# Design review: a nanobody against a Flavobacterium protein

The target is a carboxypeptidase-like regulatory domain-containing protein from Flavobacterium.

Target sequence: MKNFLIALFLGLSAIVYSQNNLKGNVSNINKEKIKGVLVAIPELHKETTTDEFGNFKFDKLASGSFSIIFSHPNYDGYTSIVVLNKKENSYDVVLLEEHTKK

Starting nanobody, numbered sequentially rather than by an antibody scheme: QVQLQESGGGLVQAGGSLRLSCAVSGISFDKAILYWYRQAPGKQRELVAIILPRGQPAYADSAKGRFTISRDNTKNTVYLQMDNLKPEDTAVYYCNAYYRFEGYWGQGTQVTVSS

Predicted starting complex, target first:
């Protein structure tokens, strides 16, 4: 039971109209576009991947503050916190190549 | 059974520091995404910090430059170091572990910052 009330509270607070769009572009430090980046918003259970031009898009997201996570086998993972409080939102990312783990 | 146990909260004067800990069991901690949230009385819960399995962090604007999230995968523990605390940081702080599409919550630890 210890997590029951917290789960119910979060469920109730999610009664919002899903009107926020989020798009962006993912590139490396050489400005090359990165295809196949997994882009996830875990709190909303939403995922997509970048296209051949490095673009990603989510439609009809809830308003609020959420984590966004970028993952690709050849790059270090990246995360940020995004605030979605308007209809159109944009977020561009530069990923670092996974060749130095330290 | 997944369990998250926060500790390290308490009363501190403005400008002071606290370190919160959250011990996690019942999941593969090294694959989990760890979060700190906080909730002040009468306010909605807000995201404070996130740390990925390999240690990449991010922070809400209210926390940047003052708070540091870290993880020790050998102790299955996530930390929040809070420096230069302000009265508006007063809240119950919750850890959250996201693992295999499920979020798991701790019971929270109270942080009170007096002026």
């Amino acid at each position: 039971m210890k997590n029951f009330l917290i789960a119910l509270f979060l469920g109730l607070s999610a009664i919002v109209y899903s009107q926020n769009n989020l798009k962006g572009n993912v590139s490396n430090i050489n400005k090359e576009k990165i295809k196949g980046v997994l882009v996830a918003i875990p709190e909303l259970h939403k995922e997509t991947t970048t296209d051949e031009f490095g673009n990603f898009k989510f439609d009809k997201l809830a308003s609020g503050s959420f984590s966004i996570i970028f993952s690709h086998p050849n790059y270090d993972g990246y995360t940020s916190i995004v605030v979605l409080n308007k209809k159109e939102n944009s977020y561009d990312v530069v990923l670092l190549e996974e060749h130095t783990k330290k | 059974q997944v369990q998250l146990q926060e500790s390290g909260g308490g009363l501190v004067q403005a400008g002071g520091s606290l370190r919160l800990s959250c011990a996690v069991s019942g999941i593969s901690f090294d694959k989990a995404i760890l979060y700190w949230y906080r909730q002040a009385p009468g306010k909605q819960r807000e995201l404070v910090a996130i740390i990925l399995p390999r240690g990449q962090p991010a922070y809400a604007d209210s926390a940047k430059g003052r708070f540091t999230i870290s993880r020790d995968n050998t102790k299955n523990t996530v930390y929040l170091q809070m420096d230069n605390l302000k009265p508006e940081d007063t809240a119950v702080y919750y850890c959250n572990a996201y693992y295999r599409f499920e979020g798991y919550w701790g019971q929270g630890t109270q942080v009170t910052v007096s002026s």

All structures and outcomes here are computed predictions, untested by experiment.

## CDR1 and CDR2 on the target's strands

Trial 1 makes Tyr35His, Leu52Ile and Ala58Trp in the starting nanobody, the initial template. Binder Tyr35 hydrogen-bonds to target Ser67, Leu52 rests on target Ile69, Gly77, Tyr78 and Thr79, and Ala58 lies against target Thr79 and Ser80. In silico, affinity falls far below the template's. No reliable pose emerges to show which replacement is responsible.

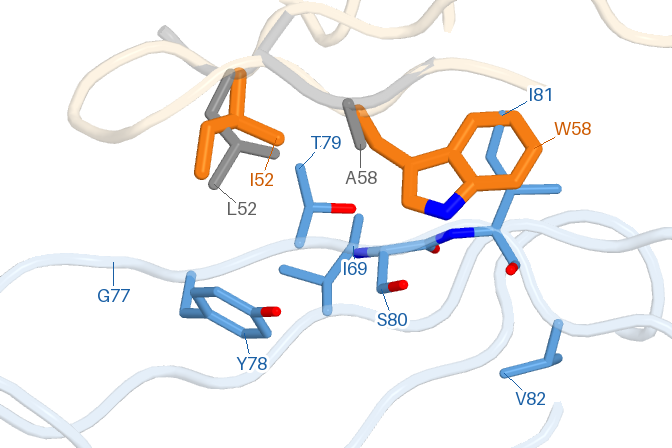
Leu52Ile and Ala58Trp overlaid on the template's pose, with old side chains gray, new ones orange and target residues, including Ile69, Thr79 and Ser80, blue. Dashes in these pictures mark polar contacts in a single prediction; the description keeps to bonds found in a majority of the models.

Trial 2 makes Arg54Lys, Gln56Ala and Ala58Gly. Arg54 forms a salt bridge with target Glu98, Gln56 hydrogen-bonds to the backbone of target Gly77, and Ala58 meets target Thr79 and Ser80. The variant is predicted to bind about as tightly as the template, which is kept. Lys54 finds no steady partner, and the two smaller residues only graze the target, suggesting that neither polar contact is essential.

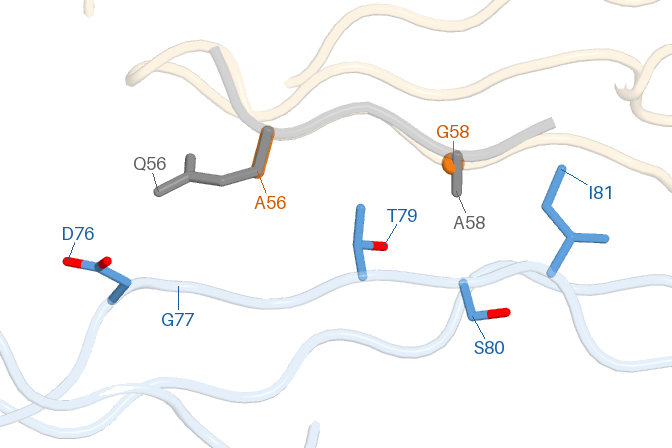
Ala58Gly and Gln56Ala beside target Gly77, Thr79 and Ile81.

Trial 3 combines Tyr35Ile, Ile50Val and Leu52Ile. Tyr35 bonds to target Ser67, while Ile50 and Leu52 share target Ile69 and Thr79. Under these replacements, predicted affinity drops steeply. The binder cannot be placed with confidence. The missing hydroxyl or the reshaped aliphatic pair could each be the cause.

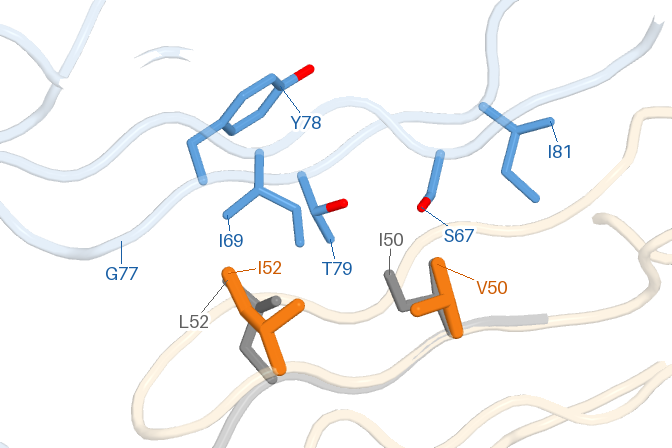
Leu52Ile and Ile50Val overlaid on the template's pose near target Ile69, Thr79 and Ile81.

Trial 4 makes Ile33Leu, Leu52Val and Tyr59Val. Ile33 touches target Ile69, Leu52 spans target Ile69 and Gly77 through Thr79, and Tyr59 brushes target Ile81. The prediction is that these replacements render the binder less potent. Leu33 adds target Pro42 and binder Tyr98 gains a hydrogen bond to target His45, but Val52 no longer reaches target Gly77 or Tyr78. Its shorter reach may outweigh the gains.

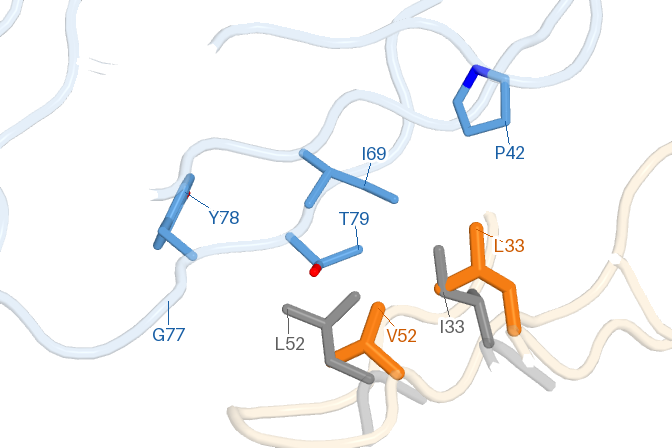
Leu52Val and Ile33Leu with target Pro42, Ile69 and Thr79.

Trial 5 makes Leu52Gln, Arg54His and Gln56Asn, at residues that contact the target's Ile69 patch, Glu98 and Gly77, respectively. With them, the binder is expected to bind far less tightly. There is no dependable pose, but a polar amide plausibly suits target Ile69 less well than leucine does.

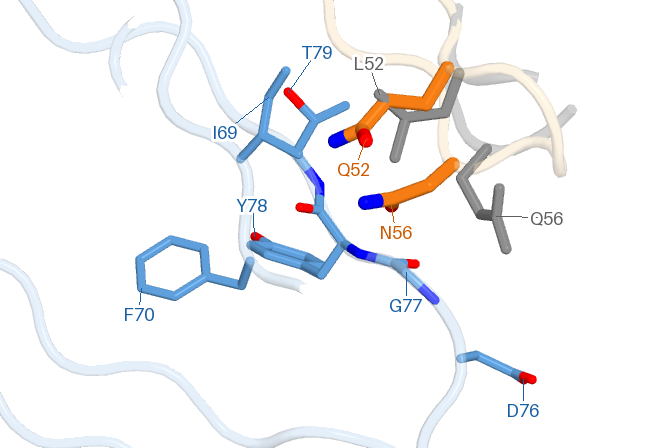
Leu52Gln and Gln56Asn overlaid on the template's pose near target Ile69, Gly77 and Thr79.

## CDR3 and the neighbouring strand contacts

Trial 6 makes Leu52Asn, Gln56Thr and Tyr98Gln. The old residues lie against the target's Ile69 patch, Gly77 and Pro42, respectively. Should these be adopted, the target is predicted to be held much more weakly. The pose is uncertain. Putting amides at two largely nonpolar contacts may be costly, since burying an amide strips away its water.

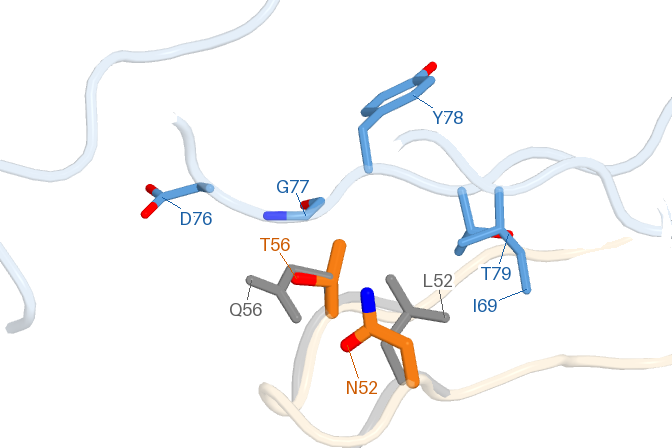
Leu52Asn and Gln56Thr overlaid on the template's pose near target Ile69, Gly77 and Thr79.

Trial 7 makes Asp30Ser, Pro57Ala and Phe101Met. Asp30 has no steady partner, Pro57 grazes target Thr79, and the backbone of Phe101 hydrogen-bonds to target His45. In silico, affinity improves, and this variant becomes the template. Ser30 and Ala57 add no contacts, and Met101 only skims target His45 and Glu47, so the contacts do not explain the gain.

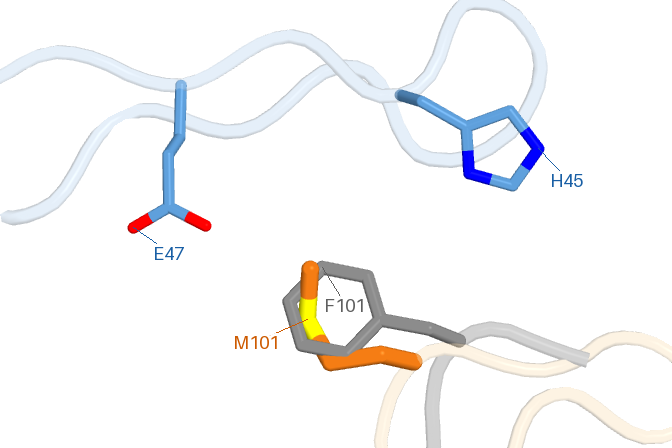
Phe101Met beside target His45 and Glu47.

Trial 8 makes Tyr35Trp, Arg54Lys and Ala57Asn. Tyr35 bonds to target Ser67, Arg54 pairs with target Glu98, and Ala57 brushes target Thr79. As modelled, the variant binds far less tightly than the template. All three contacts survive, Trp35 adds target Pro42, and binder Tyr37 gains a hydrogen bond to target Glu43. However, binder Ile33 loses target Ile69 and binder Tyr98 loses target Pro42, so the larger ring may crowd out its neighbours.

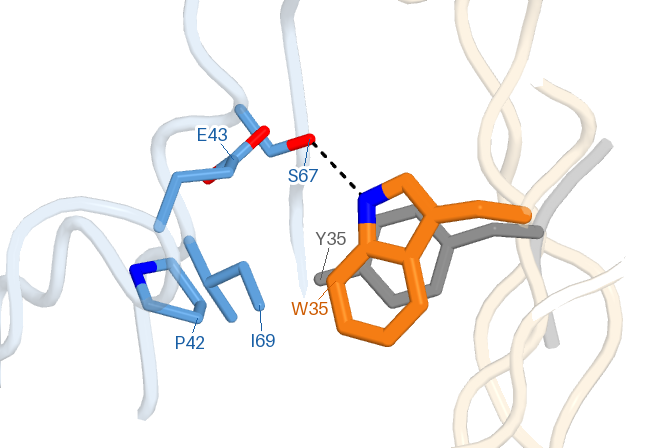
Tyr35Trp among target Pro42, Glu43, Ser67 and Ile69.

Trial 9 makes Tyr35Phe, Ile50Leu and Arg54Phe. Tyr35 bonds to target Ser67, Ile50 covers target Ile69, Thr79 and Ile81, and Arg54 pairs with target Glu98. Under these replacements, computed affinity goes down sharply. No trustworthy pose results. Phenylalanine can supply neither polar contact, and since trial 2 tolerates losing the salt bridge, positions 35 and 50 are the likelier causes.

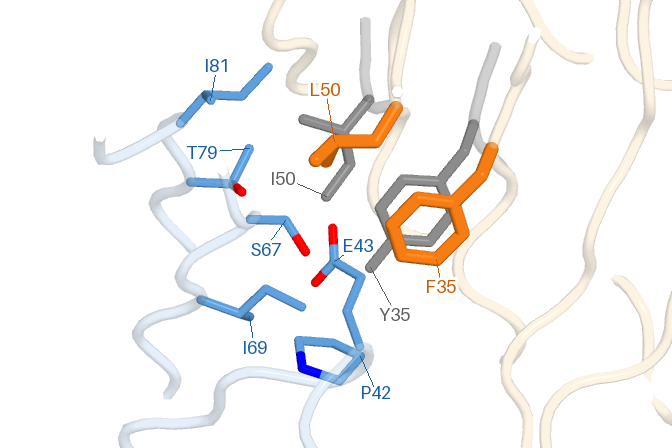
Ile50Leu and Tyr35Phe with target Ser67, Ile69 and Ile81.

## CDR2 along Thr79 and CDR3 at His45

Trial 10 makes Arg54Lys, Gln56Ala and Ala58Pro. Arg54 pairs with target Glu98, Gln56 rests on target Gly77, and Ala58 meets target Thr79 and Ser80. With these replacements, the binder is expected to bind much less tightly. Its placement is unresolved. Trial 2 tolerates the first two on the earlier template, which points to proline, whose ring restricts the backbone and removes its hydrogen-bond donor.

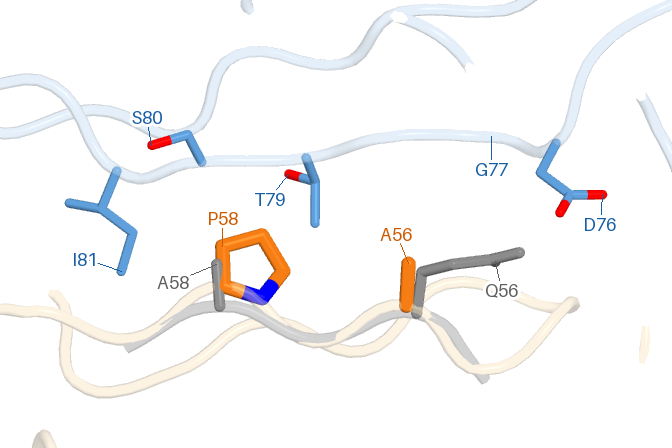
Ala58Pro and Gln56Ala overlaid on the template's pose near target Gly77, Thr79 and Ser80.

Trial 11 makes Leu52Ile, Ala57Tyr and Tyr59Trp. Leu52 covers the target's Ile69 patch, while Ala57 and Tyr59 lightly touch target Thr79 and Ile81, respectively. These replacements are predicted to leave the binder far less potent. No pose is credible. Leu52Ile again accompanies a large loss, suggesting that its branching fits poorly, though the bulkier aromatics may contribute.

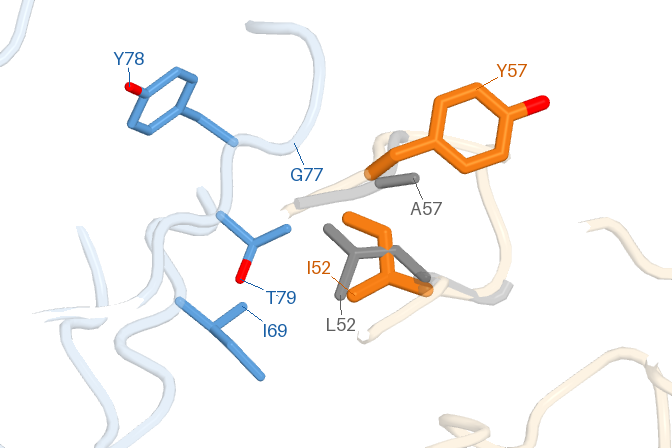
Leu52Ile and Ala57Tyr overlaid on the template's pose near target Ile69, Tyr78 and Thr79.

Trial 12 makes Ala57Pro, Arg100Asn and Met101Phe. Ala57 grazes target Thr79, Arg100 has no stable contact, and Met101 skims target His45 and Glu47. Should these be adopted, the modelled hold on the target weakens. The contacts hardly change and offer no explanation. Two replacements undo parts of trial 7, hinting that Ala57, Met101 or both contribute to that gain.

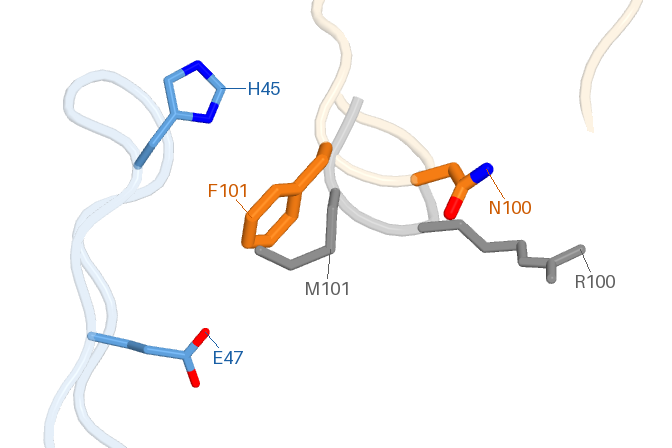
Met101Phe and Arg100Asn with target His45 and Glu47.

Trial 13 makes Ile33Asp, Leu52Phe and Tyr59Gln. Ile33 and Leu52 both lean on target Ile69, and Tyr59 brushes target Ile81. In silico, affinity declines greatly relative to the template. No reliable complex is obtained. A carboxylate beside nonpolar target Ile69 is probably unfavorable, and a rigid ring may not fit leucine's space.

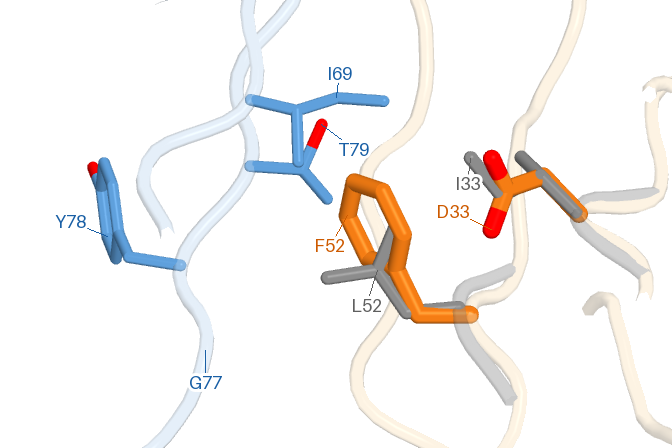
Leu52Phe and Ile33Asp overlaid on the template's pose near target Ile69, Gly77 and Thr79.

Trial 14 makes Gln56Asn, Ala58Gly and Met101Leu. Gln56 rests on target Gly77, Ala58 meets target Thr79 and Ser80, and Met101 skims target His45 and Glu47. The variant is predicted to bind less tightly than the template. Asn56 gains a hydrogen bond to the backbone of target Gly77, but Gly58 and Leu101 make only faint contact. Binder Ile33, Leu52 and Arg54 lose target Ile69, Gly77 and Glu98, respectively, which may cost more than the bond returns.

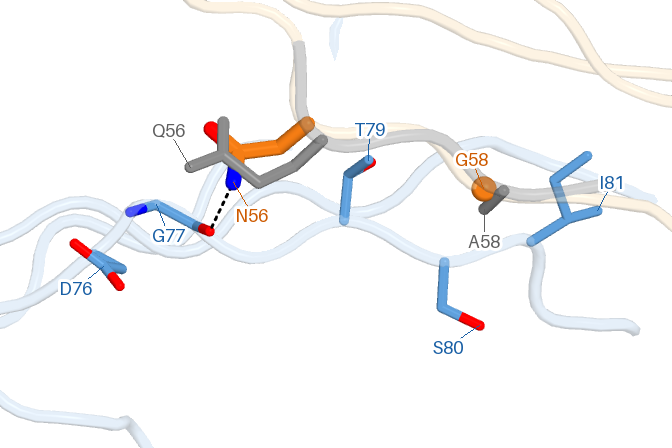
Gln56Asn and Ala58Gly beside target Gly77, Thr79 and Ser80.

Trial 15 combines Gln56Asn and Ala58Gly with Arg54Lys, changing the same contacts at target Gly77, Thr79 and Ser80, plus the bridge to target Glu98. Under these replacements, predicted affinity goes down. Asn56 again bonds to target Gly77, and CDR3 gains contact with target His45, but Lys54 is unpaired. Binder Ile33 and Leu52 lose the same packing as in trial 14, suggesting that Asn56 and Gly58 together shift how the binder sits.

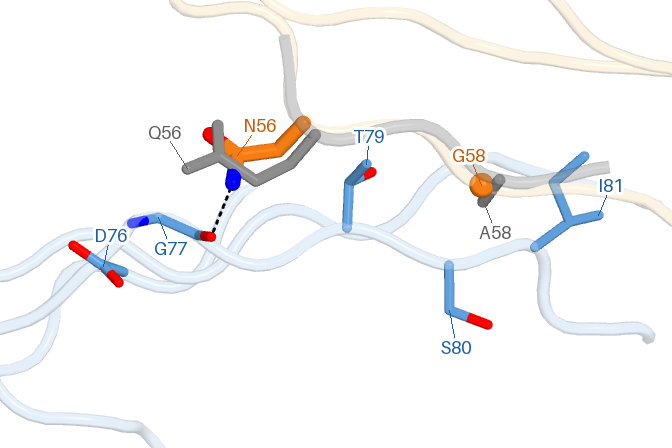
Gln56Asn and Ala58Gly along target Asp76, Gly77, Thr79 and Ile81.

Trial 16 makes Ala57Thr, Ala58Ser and Met101Phe. Ala57 grazes target Thr79, Ala58 lies on target Thr79 and Ser80, and Met101 brushes target His45 and Glu47. As computed, these replacements render the binder much less potent. Thr57 and Ser58 keep the old contacts and Phe101 sits more firmly, while binder framework residue Leu47 loses target Phe66. These modest shifts do not readily explain so large a drop.

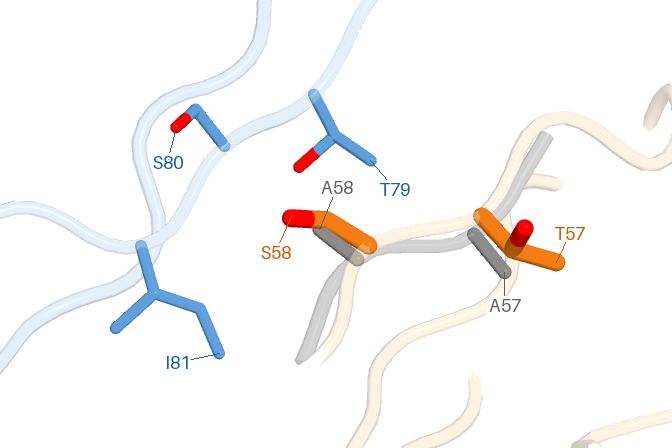
Ala58Ser and Ala57Thr against target Thr79, Ser80 and Ile81.

## The Pro42 edge and the central strands

Trial 17 makes Gln56Ala, Tyr98Phe and Gly103Ser. Gln56 touches target Gly77, Tyr98 lies on target Pro42, and Gly103 has no steady partner. With these replacements, the binder is expected to bind more tightly, and it becomes the template. Phe98 covers target Pro42 and His45, and binder Met101 settles against the same histidine. Ala56 makes only light contact, Ser103 makes no lasting one, and binder Leu52 loses target Gly77. Removing the hydroxyl at position 98 may let CDR3 fit more closely, though no variant isolates that change.

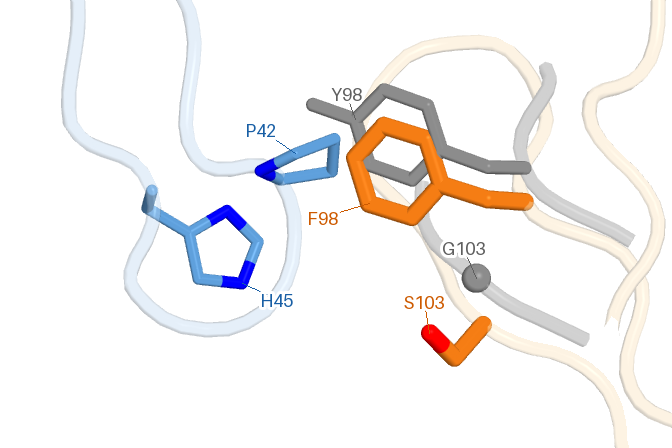
Tyr98Phe and Gly103Ser with target Pro42 and His45.

Trial 18 makes Ala58Ser, Phe98Tyr and Met101Phe. Ala58 meets target Thr79 and Ser80, Phe98 covers target Pro42 and His45, and Met101 shares that histidine. Should these be adopted, the target is predicted to be held more weakly. Ser58 keeps its contacts and binder Leu52 regains target Gly77, but Tyr98 retains only target Pro42 and Phe101 makes glancing contact. Looser packing around target His45 is a plausible cause.

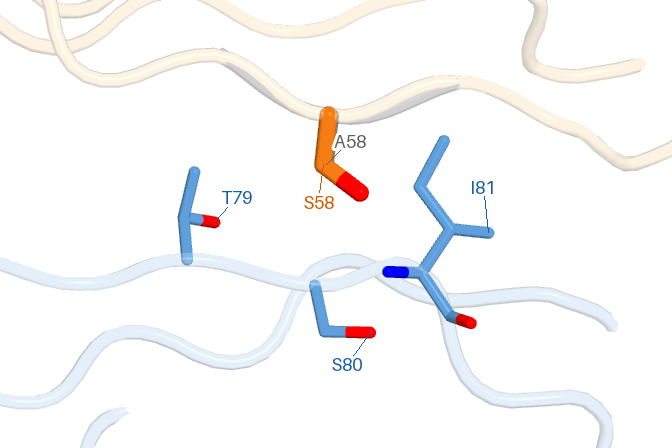
Ala58Ser against target Thr79, Ser80 and Ile81.

Trial 19 makes Ile50Tyr, Arg54Glu and Phe98Tyr. Ile50 sits on target Ser67, Ile69 and Ile81, Arg54 pairs with target Glu98, and Phe98 covers target Pro42 and His45. In silico, affinity falls far below that of the template, which is kept. The pose is too uncertain to read. Tyr50 may be too bulky for its site, and Glu54 could repel target Glu98.

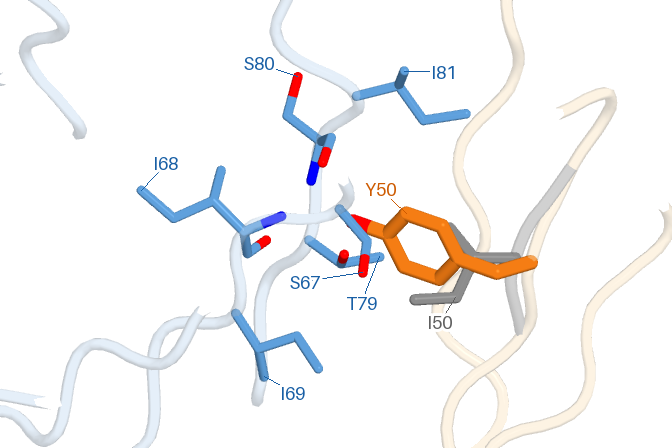
Ile50Tyr overlaid on the template's pose near target Ser67, Ile69 and Ile81.

## The whole interface

The best design comes from trial 17 and carries Asp30Ser, Gln56Ala, Pro57Ala, Tyr98Phe, Phe101Met and Gly103Ser. It is predicted to bind far better than the start, with a confidently modelled interface.

Final sequence: QVQLQESGGGLVQAGGSLRLSCAVSGISFSKAILYWYRQAPGKQRELVAIILPRGAAAYADSAKGRFTISRDNTKNTVYLQMDNLKPEDTAVYYCNAFYRMESYWGQGTQVTVSS

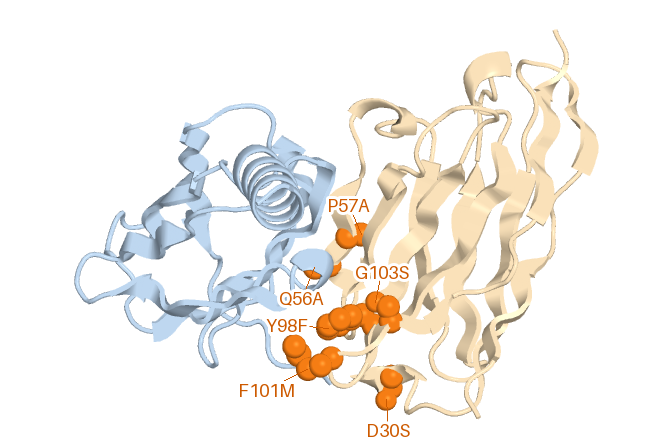
The final complex, with the target pale blue, the binder pale orange and side chains that differ from the start as orange spheres.

The predictions favor an aliphatic surface, formed by binder Ile33, Leu47, Ile50 and Leu52, over the target's strands around Ile69, Thr79 and Ile81, with binder Tyr35 hydrogen-bonded to target Ser67. Shape appears to matter as well as hydrophobicity: every variant altering position 35, 50 or 52 fares worse, even with conservative replacements, though none is tested alone.

Around that core, they favor alanine at binder positions 57 and 58, and Phe98 and Met101 at the target's Pro42 and His45 edge. Binder position 56 can be small. Binder Arg54 keeps a salt bridge to target Glu98, but this seems less important than the packing.

The predictions argue against polar, charged or bulkier residues facing target Ile69, against proline, serine or tryptophan at binder position 58, and against gaining a hydrogen bond at the expense of the central packing.